# Mutating a minibinder against Mini-ribonuclease 3

The target is Mini-ribonuclease 3 from Tissierellia.

Target sequence: MITDEVYQMDVLNLAFLGDAVYELLVREMISTKNTRVNELHKEAIHFVSANSQCADLDVIWEDLDEREQTIVKRARNKRLHAPKHTKPQVYTLATGFEALFGALYLSGEKERIAGLFEKIKENKYGNNR

Starting binder: GSSDEDKEIFAELSELEIEFAVELARAMSKAGKEDSPENRELLRRLARFIEEFEKLKAKAYGSGDLEKYLEDLKKLYEDLIKLIEAAS

Computed backbone of the complex, before any changes:
């Protein structure tokens, strides 16, 4: 797919892919800490929560270019049915976060993905701001 | 040792989950470009693949059986590719 076509895709389809992409990034990060593989899955769940992704979106927001920010804004403008006990705004922002990573992956932007994820990791484990 | 075998299964699962999601997202994008009875039926069938994938993931989370998850996901992926090829 060419990049322009990717950025025109439905954000829910992009978020479905982005969920898998982001989970891989988290699992790779956790695995470098000598965690057993069957425990990696259980630990990754806590990093891929809607609340965590919403917070991580805030961390990277100013690094995003206009097209990348537009993906997130499109997700905010959709009427999404949040799971029980998840605030609709948090769910919508988390969906946009996933859609961003889905779009970057389909566009072949692996270095961009790595750069954004490094900033997220630095915020969580490095200087703590 | 067993740690190496677990890492191989996990890596294979991660690659397959990504490949499945890519092919599904691309197929849904293509089918959504034009409204037709054929594309609406294809989108409905693709949505069932999303449902089945989520069921397999939930079952694997509950059991911890990564080998079974990998086996089942391979079969689901093969079925997805057959659907996409038949629709092309």
């Amino acid at each position: 797919m060419i990049t322009d076509e990717v950025y025109q895709m439905d954000v829910l389809n992009l978020a479905f892919l982005g969920d898998a992409v982001y989970e891989l990034l988290v699992r790779e990060m956790i695995s470098t800490k000598n965690t057993r593989v069957n425990e990696l899955h259980k630990e990754a769940i806590h990093f891929v929560s809607a609340n965590s992704q919403c917070a991580d979106l805030d961390v990277i927001w100013e690094d995003l270019d206009e097209r990348e920010q537009t993906i997130v804004k499109r997700a905010r403008n959709k009427r999404l049915h949040a799971p029980k006990h998840t605030k609709p705004q948090v769910y919508t922002l988390a969906t946009g976060f996933e859609a961003l990573f889905g779009a970057l992956y389909l566009s072949g932007e692996k270095e961009r993905i790595a750069g954004l994820f490094e900033k997220i990791k630095e915020n969580k484990y490095g200087n703590n701001r | 040792g067993s740690s190496d075998e677990d890492k191989e299964i996990f890596a294979e699962l991660s690659e397959l989950e990504i490949e499945f999601a890519v092919e599904l997202a691309r197929a849904m994008s293509k089918a959504g470009k034009e409204d037709s009875p054929e594309n609406r039926e294809l989108l409905r069938r693709l949505a069932r693949f999303i449902e089945e994938f989520e069921k397999l993931k939930a079952k694997a989370y509950g059991s911890g059986d990564l080998e079974k998850y990998l086996e089942d996901l391979k079969k689901l992926y093969e079925d997805l590719i057959k659907l996409i090829e038949a629709a092309s």

Every structure and outcome here is a model prediction, not an experimental result.

## Candidate 1

In our computational screen, leucine in place of the binder's Ala21, with tyrosine in place of Ala25, is predicted to weaken binding severely. Both sit on the first helix, where Ala21 rests against target Phe16 and Leu17, and Ala25 grazes target Met9 and Asn13. No reliable complex emerges, perhaps because there is too little room for the added bulk.

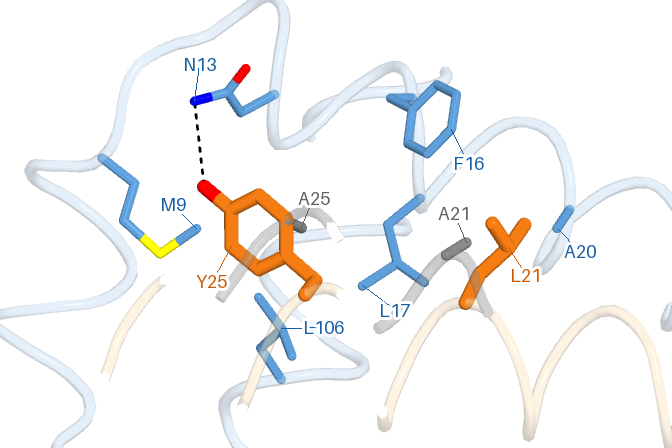
Leu21 and Tyr25 near target Asn13, Phe16 and Leu17, with old side chains gray, new ones orange and target residues blue. In every panel, a dashed line is a polar contact in that particular model; the description keeps to bonds found in a majority of the models.

## Candidate 2

Isoleucine in place of Ala11 presumably makes the binder superior to the starting design. The alanine has no lasting contact, whereas isoleucine reaches target Glu28, probably covering the nonpolar stem of its side chain. Although binder Lys57 loses its salt bridge to target Asp19, this candidate becomes the current lead.

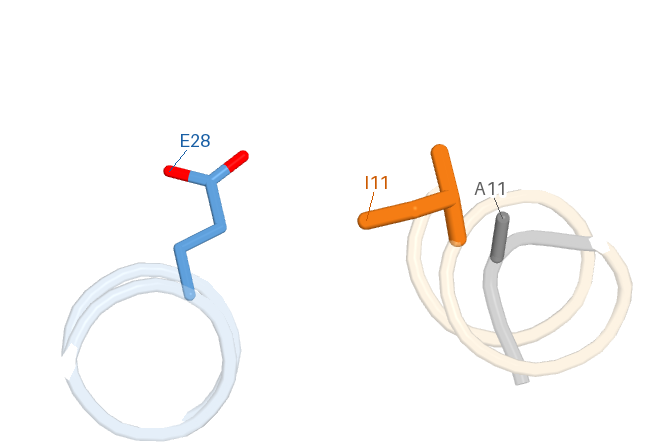
Isoleucine in place of Ala11, beside target Glu28.

## Candidate 3

With asparagine in place of Ser29 and glutamine in place of Gly32, binding rises, per the model. Binder Asn29 keeps serine's contact with target Met9, while Gln32 supplies an amide that hydrogen-bonds to target Asn13. The Lys57 bridge to target Asp19 also returns. The new hydrogen bond plausibly helps, though neither mutation is tested alone. Both are carried forward.

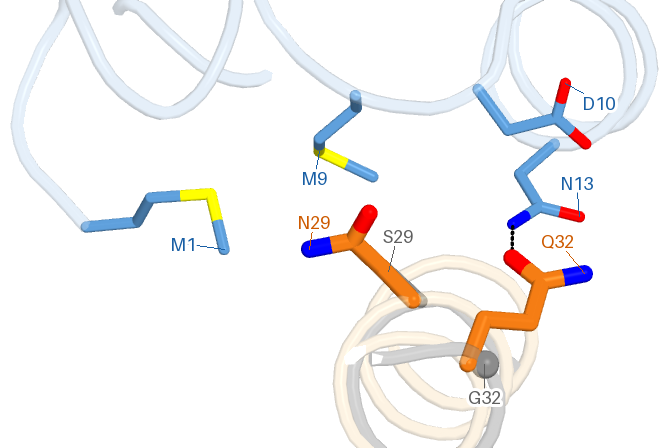
Asn29 and Gln32 near target Met9 and Asn13.

## Candidate 4

The variant with lysine in place of Glu8, alanine in place of Val22 and threonine in place of Ala25 shows poorer predicted binding. Binder position 8 makes no stable contact either way. Ala22 gives up valine's contacts with target Tyr105 and Leu106 and only brushes Leu17, while Thr25 adds a hydrogen bond to the backbone of target Asn13. The cost cannot be assigned to one mutation, and the lead stays.

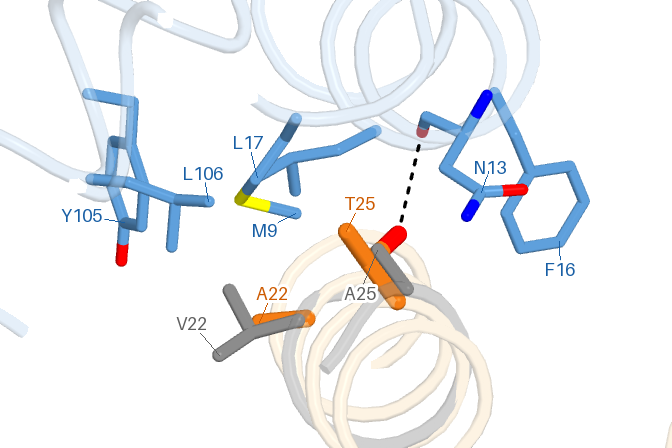
Ala22 and Thr25 near target Asn13, Leu17, Tyr105 and Leu106.

## Candidate 5

With arginine in place of Phe10, proline in place of Leu24 and phenylalanine in place of Leu66, computed affinity seems far lower than the current lead's. In the lead, Phe10 lies against target Arg27 and Leu40, Leu24 against target Phe16, and third-helix Leu66 against target Val37. The variant yields no trustworthy pose. Proline may disrupt the first helix, and arginine may repel target Arg27.

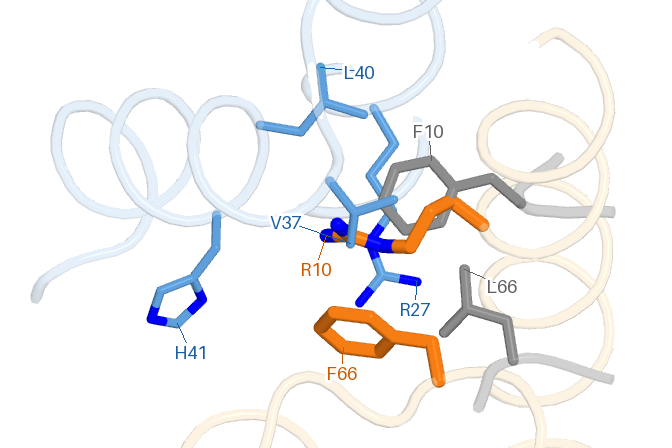
Arg10 and Phe66 near target Arg27, Val37 and Leu40.

## Candidate 6

Introduced into this binder, glutamate in place of Ser3 is a neutral change for predicted binding. The serine, near the start of the first helix, has no regular partner. Glutamate only skims target Arg36, forming no salt bridge despite their opposite charges, and is not retained.

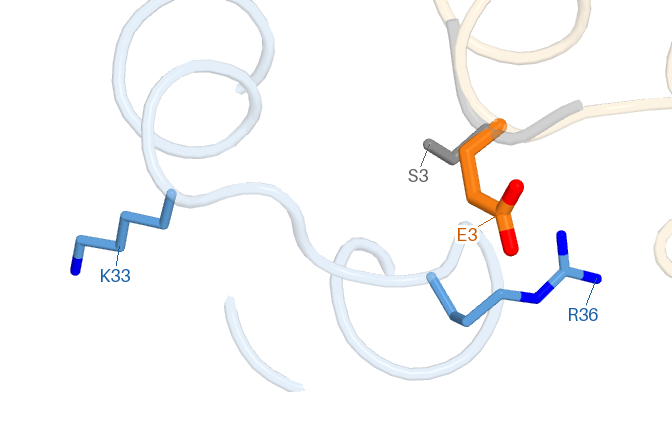
Glutamate in place of Ser3, near target Lys33 and Arg36.

## Candidate 7

In our screen, asparagine in place of Phe10, arginine in place of Ala21 and phenylalanine in place of Met28 are together predicted to weaken binding greatly. No dependable pose remains. The mutations remove the ring that meets target Arg27 and Leu40, put a long, charged side chain where alanine meets target Phe16 and Leu17, and replace a methionine that grazes target Asn13. Burying a charge against nonpolar residues is one likely problem.

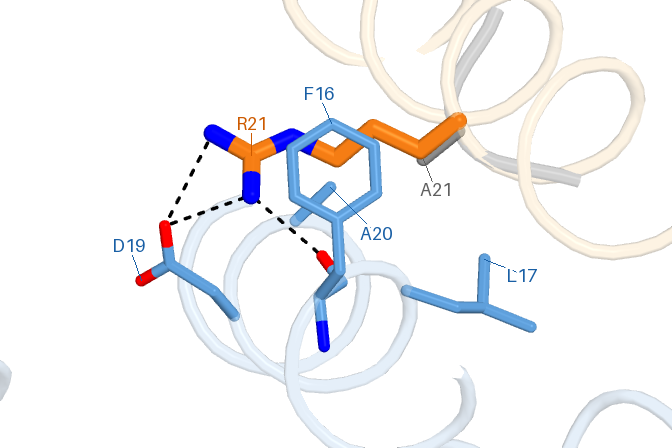
Arginine in place of Ala21, near target Phe16, Leu17 and Asp19.

## Candidate 8

Leucine in place of Asn29 presumably makes the binder far inferior to the current lead. Leucine keeps the contact with target Met9 and also reaches Glu5. However, binder Gln32 loses its hydrogen bond to target Asn13, Ala25 loses its contact with that same residue, and Val22 leaves target Leu106. This suggests that a bulkier, nonpolar side chain here unseats this end of the helix, outweighing the contacts gained.

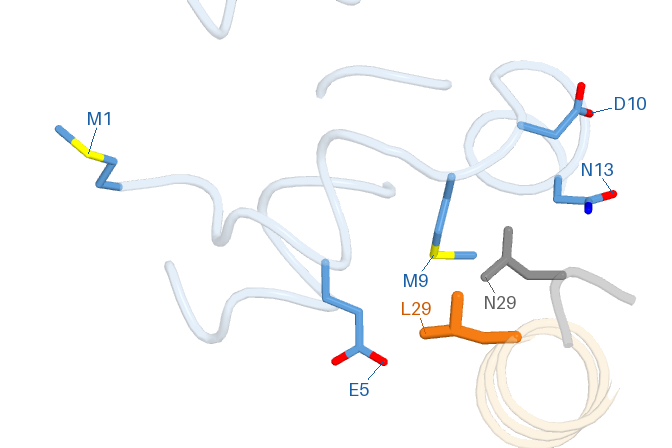
Leucine in place of Asn29, near target Glu5, Met9 and Asn13.

## Candidate 9

With isoleucine in place of Lys7, valine in place of Ile18 and asparagine in place of Ala21, binding drops, per the model. Binder Ile7 makes only glancing contacts, as lysine did, and Val18 keeps isoleucine's partners. Asn21 still meets target Leu17, but it loses target Phe16, as do binder Phe20 and Leu24. A larger, polar residue at this nonpolar spot is the likeliest culprit, though it is not isolated.

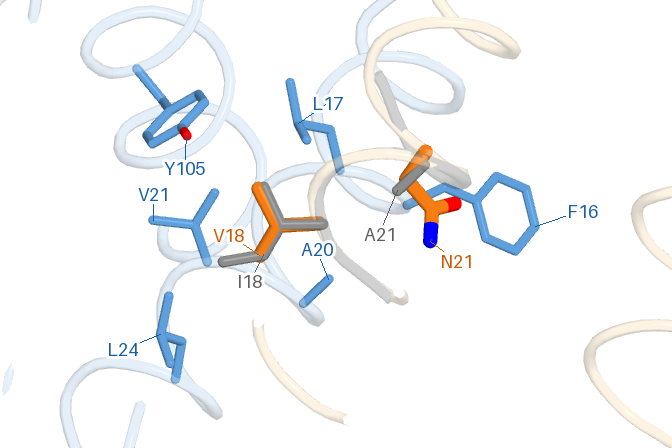
Val18 and Asn21 near target Phe16, Leu17, Ala20 and Val21.

## Candidate 10

The variant with tyrosine in place of Phe53 and arginine in place of Tyr61, both on the second helix, shows essentially unchanged predicted binding. Binder Tyr53 preserves the aromatic contact with target Phe16. Arg61 trades tyrosine's hydrogen bond to target Arg27 for a salt bridge to target Glu23, while keeping His41 and reaching Ile45. The exchange appears even, and the lead stays.

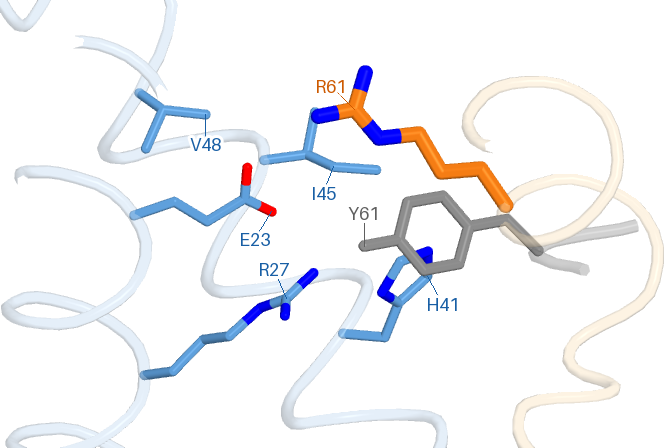
Arginine in place of Tyr61, near target Glu23, Arg27, His41 and Ile45.

## Candidate 11

With valine in place of Ile18 and threonine in place of Ala25, modelled affinity seems about the same as the current lead's. Though smaller, binder Val18 still fits against target Ala20, Val21, Leu24 and Tyr105. Thr25 again hydrogen-bonds to the backbone of target Asn13, while contacts elsewhere come and go. The pair is tolerated but not adopted.

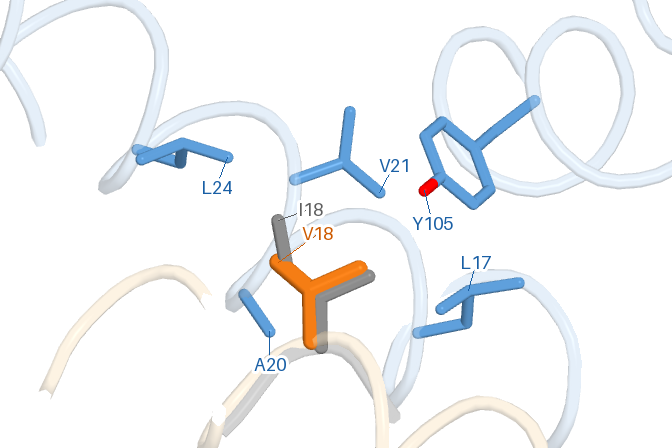
Valine in place of Ile18, among target Ala20, Val21, Leu24 and Tyr105.

## Candidate 12

Introduced alone, alanine in place of Val22 is neutral for predicted binding. It retains target Leu17 but no longer reaches Tyr105 or Leu106, so those contacts appear dispensable. This mutation by itself therefore does not explain candidate 4. The lead is unchanged.

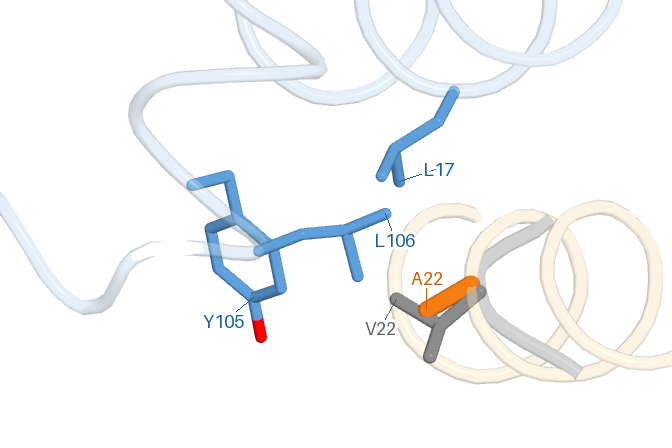
Alanine in place of Val22, near target Leu17, Tyr105 and Leu106.

## Candidate 13

In our screen, isoleucine in place of Phe10, valine in place of Ile18 and alanine in place of Val22 are together predicted to strengthen binding. Binder Ile10 keeps target Arg27 and Leu40 and adds Val37. Val18 retains its partners, and Ala22 touches target Leu17. Binder Lys7 gains a hydrogen bond to the backbone of target Ser31, while Lys57 loses its bridges to target Asp19 and Glu23.

Smaller nonpolar side chains may let the helix settle more snugly. Ile10 is the newcomer, but it is never tested alone, so credit belongs to the combination. All three mutations enter the lead.

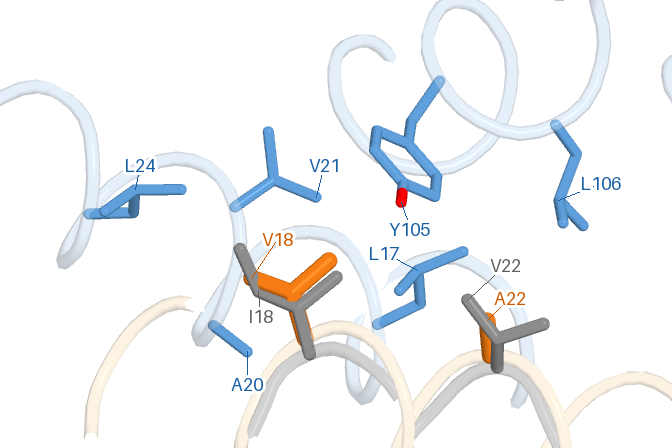
Val18 and Ala22 near target Leu17, Val21, Leu24 and Tyr105.

## Candidate 14

Glutamate in place of Ser3, valine in place of Ile50 and methionine in place of Tyr61 presumably leave the binder on par with the current lead. Binder Glu3 turns a slight touch on target Val37 into firmer contact and a backbone hydrogen bond. Val50 still meets target Phe16, but Met61 loses tyrosine's contacts with target Arg27 and His41. Gains and losses may cancel, and none of the mutations is kept.

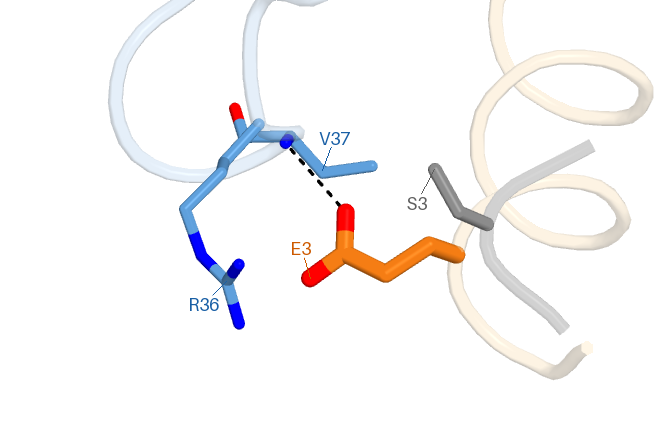
Glutamate in place of Ser3, near target Arg36 and Val37.

## Candidate 15

With glutamate in place of Ser14, methionine in place of Ala21 and tyrosine in place of Asn29, binding drops sharply, per the model. Binder Glu14 turns a hydrogen bond with target Arg27 into a salt bridge, but binder Glu17 loses its own bridge to that arginine. Met21 keeps target Phe16 and swaps Leu17 for Ala20, while Tyr29 spreads from target Met9 to Met1 and Glu5. As in earlier candidates, bulk at positions 21 and 29 may disturb the fit.

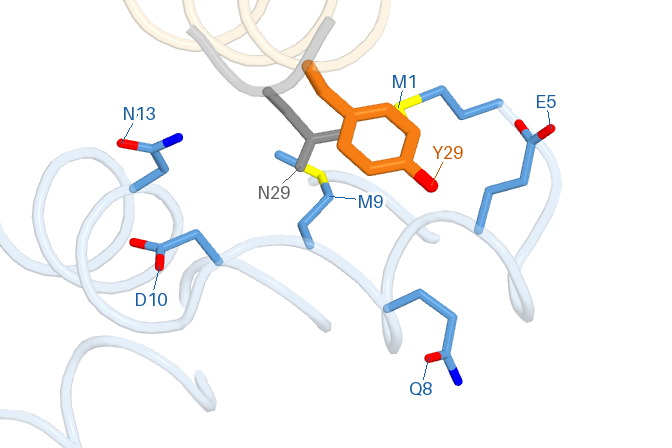
Tyrosine in place of Asn29, near target Met1, Glu5 and Met9.

## Candidate 16

The variant with lysine in place of Glu15 and glutamate in place of Gly62 shows about the same predicted binding. Binder Lys15 keeps the contact with target Leu24 and removes a like-charge pairing with target Glu28, while position 62 has no persistent partner. Binder Lys57 regains target Asp19, but Lys7 loses its bond to target Ser31. With no net benefit, the lead stands.

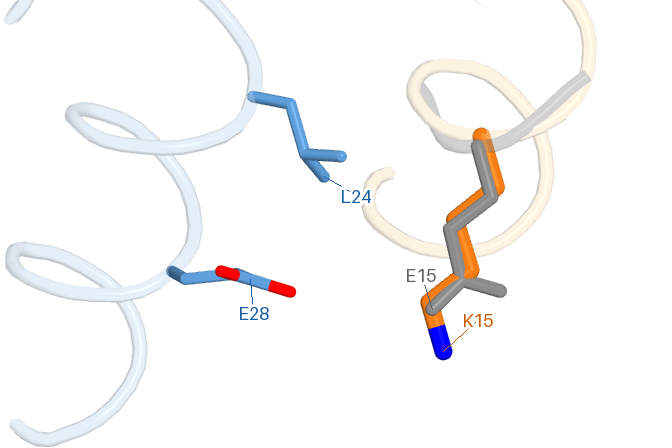
Lysine in place of Glu15, near target Leu24 and Glu28.

## What this target wants

Candidate 13 is the best design, with a confidently modelled interface and far better predicted binding than the start. It carries Ile10, Ile11, Val18, Ala22, Asn29 and Gln32.

Final binder: GSSDEDKEIIIELSELEVEFAAELARAMNKAQKEDSPENRELLRRLARFIEEFEKLKAKAYGSGDLEKYLEDLKKLYEDLIKLIEAAS

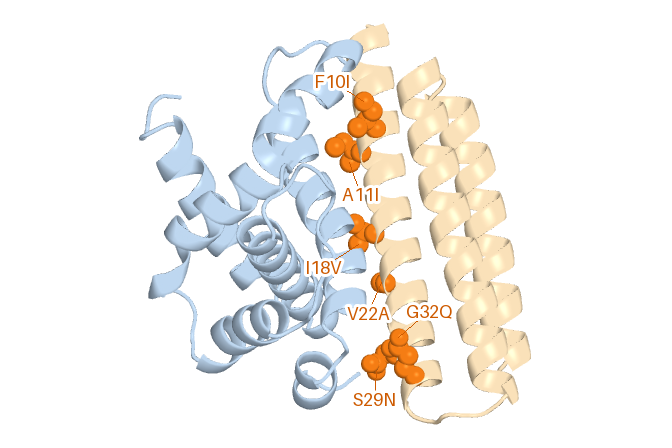
The final complex, with the target pale blue, the binder pale orange and side chains that differ from the start as orange spheres.

The predictions favor a first helix with compact nonpolar side chains: isoleucine at binder position 10 against target Arg27, Val37 and Leu40, isoleucine at 11 against target Arg27 and Glu28, and valine at 18 against target Ala20, Val21, Leu24 and Tyr105. Small residues suit 22 and 25. Binder Ala21, Leu24, Ile50 and Phe53 surround target Phe16, and every candidate that replaces Ala21 fares worse, though always with other mutations present.

Polar contacts complete the modelled interface. Binder Ser14, Glu17 and Tyr61 engage target Arg27, Lys7 bonds to the target backbone around Ser31, and Gln32 bonds to target Asn13, with a small polar residue favored at nearby position 29.

The predictions argue against bulk at binder positions 21 and 29 and, less directly, against polar or charged residues at 10 and proline within the first helix. An extra salt bridge or hydrogen bond does not guarantee a predicted gain, and preserving the fit of the first helix appears to matter more.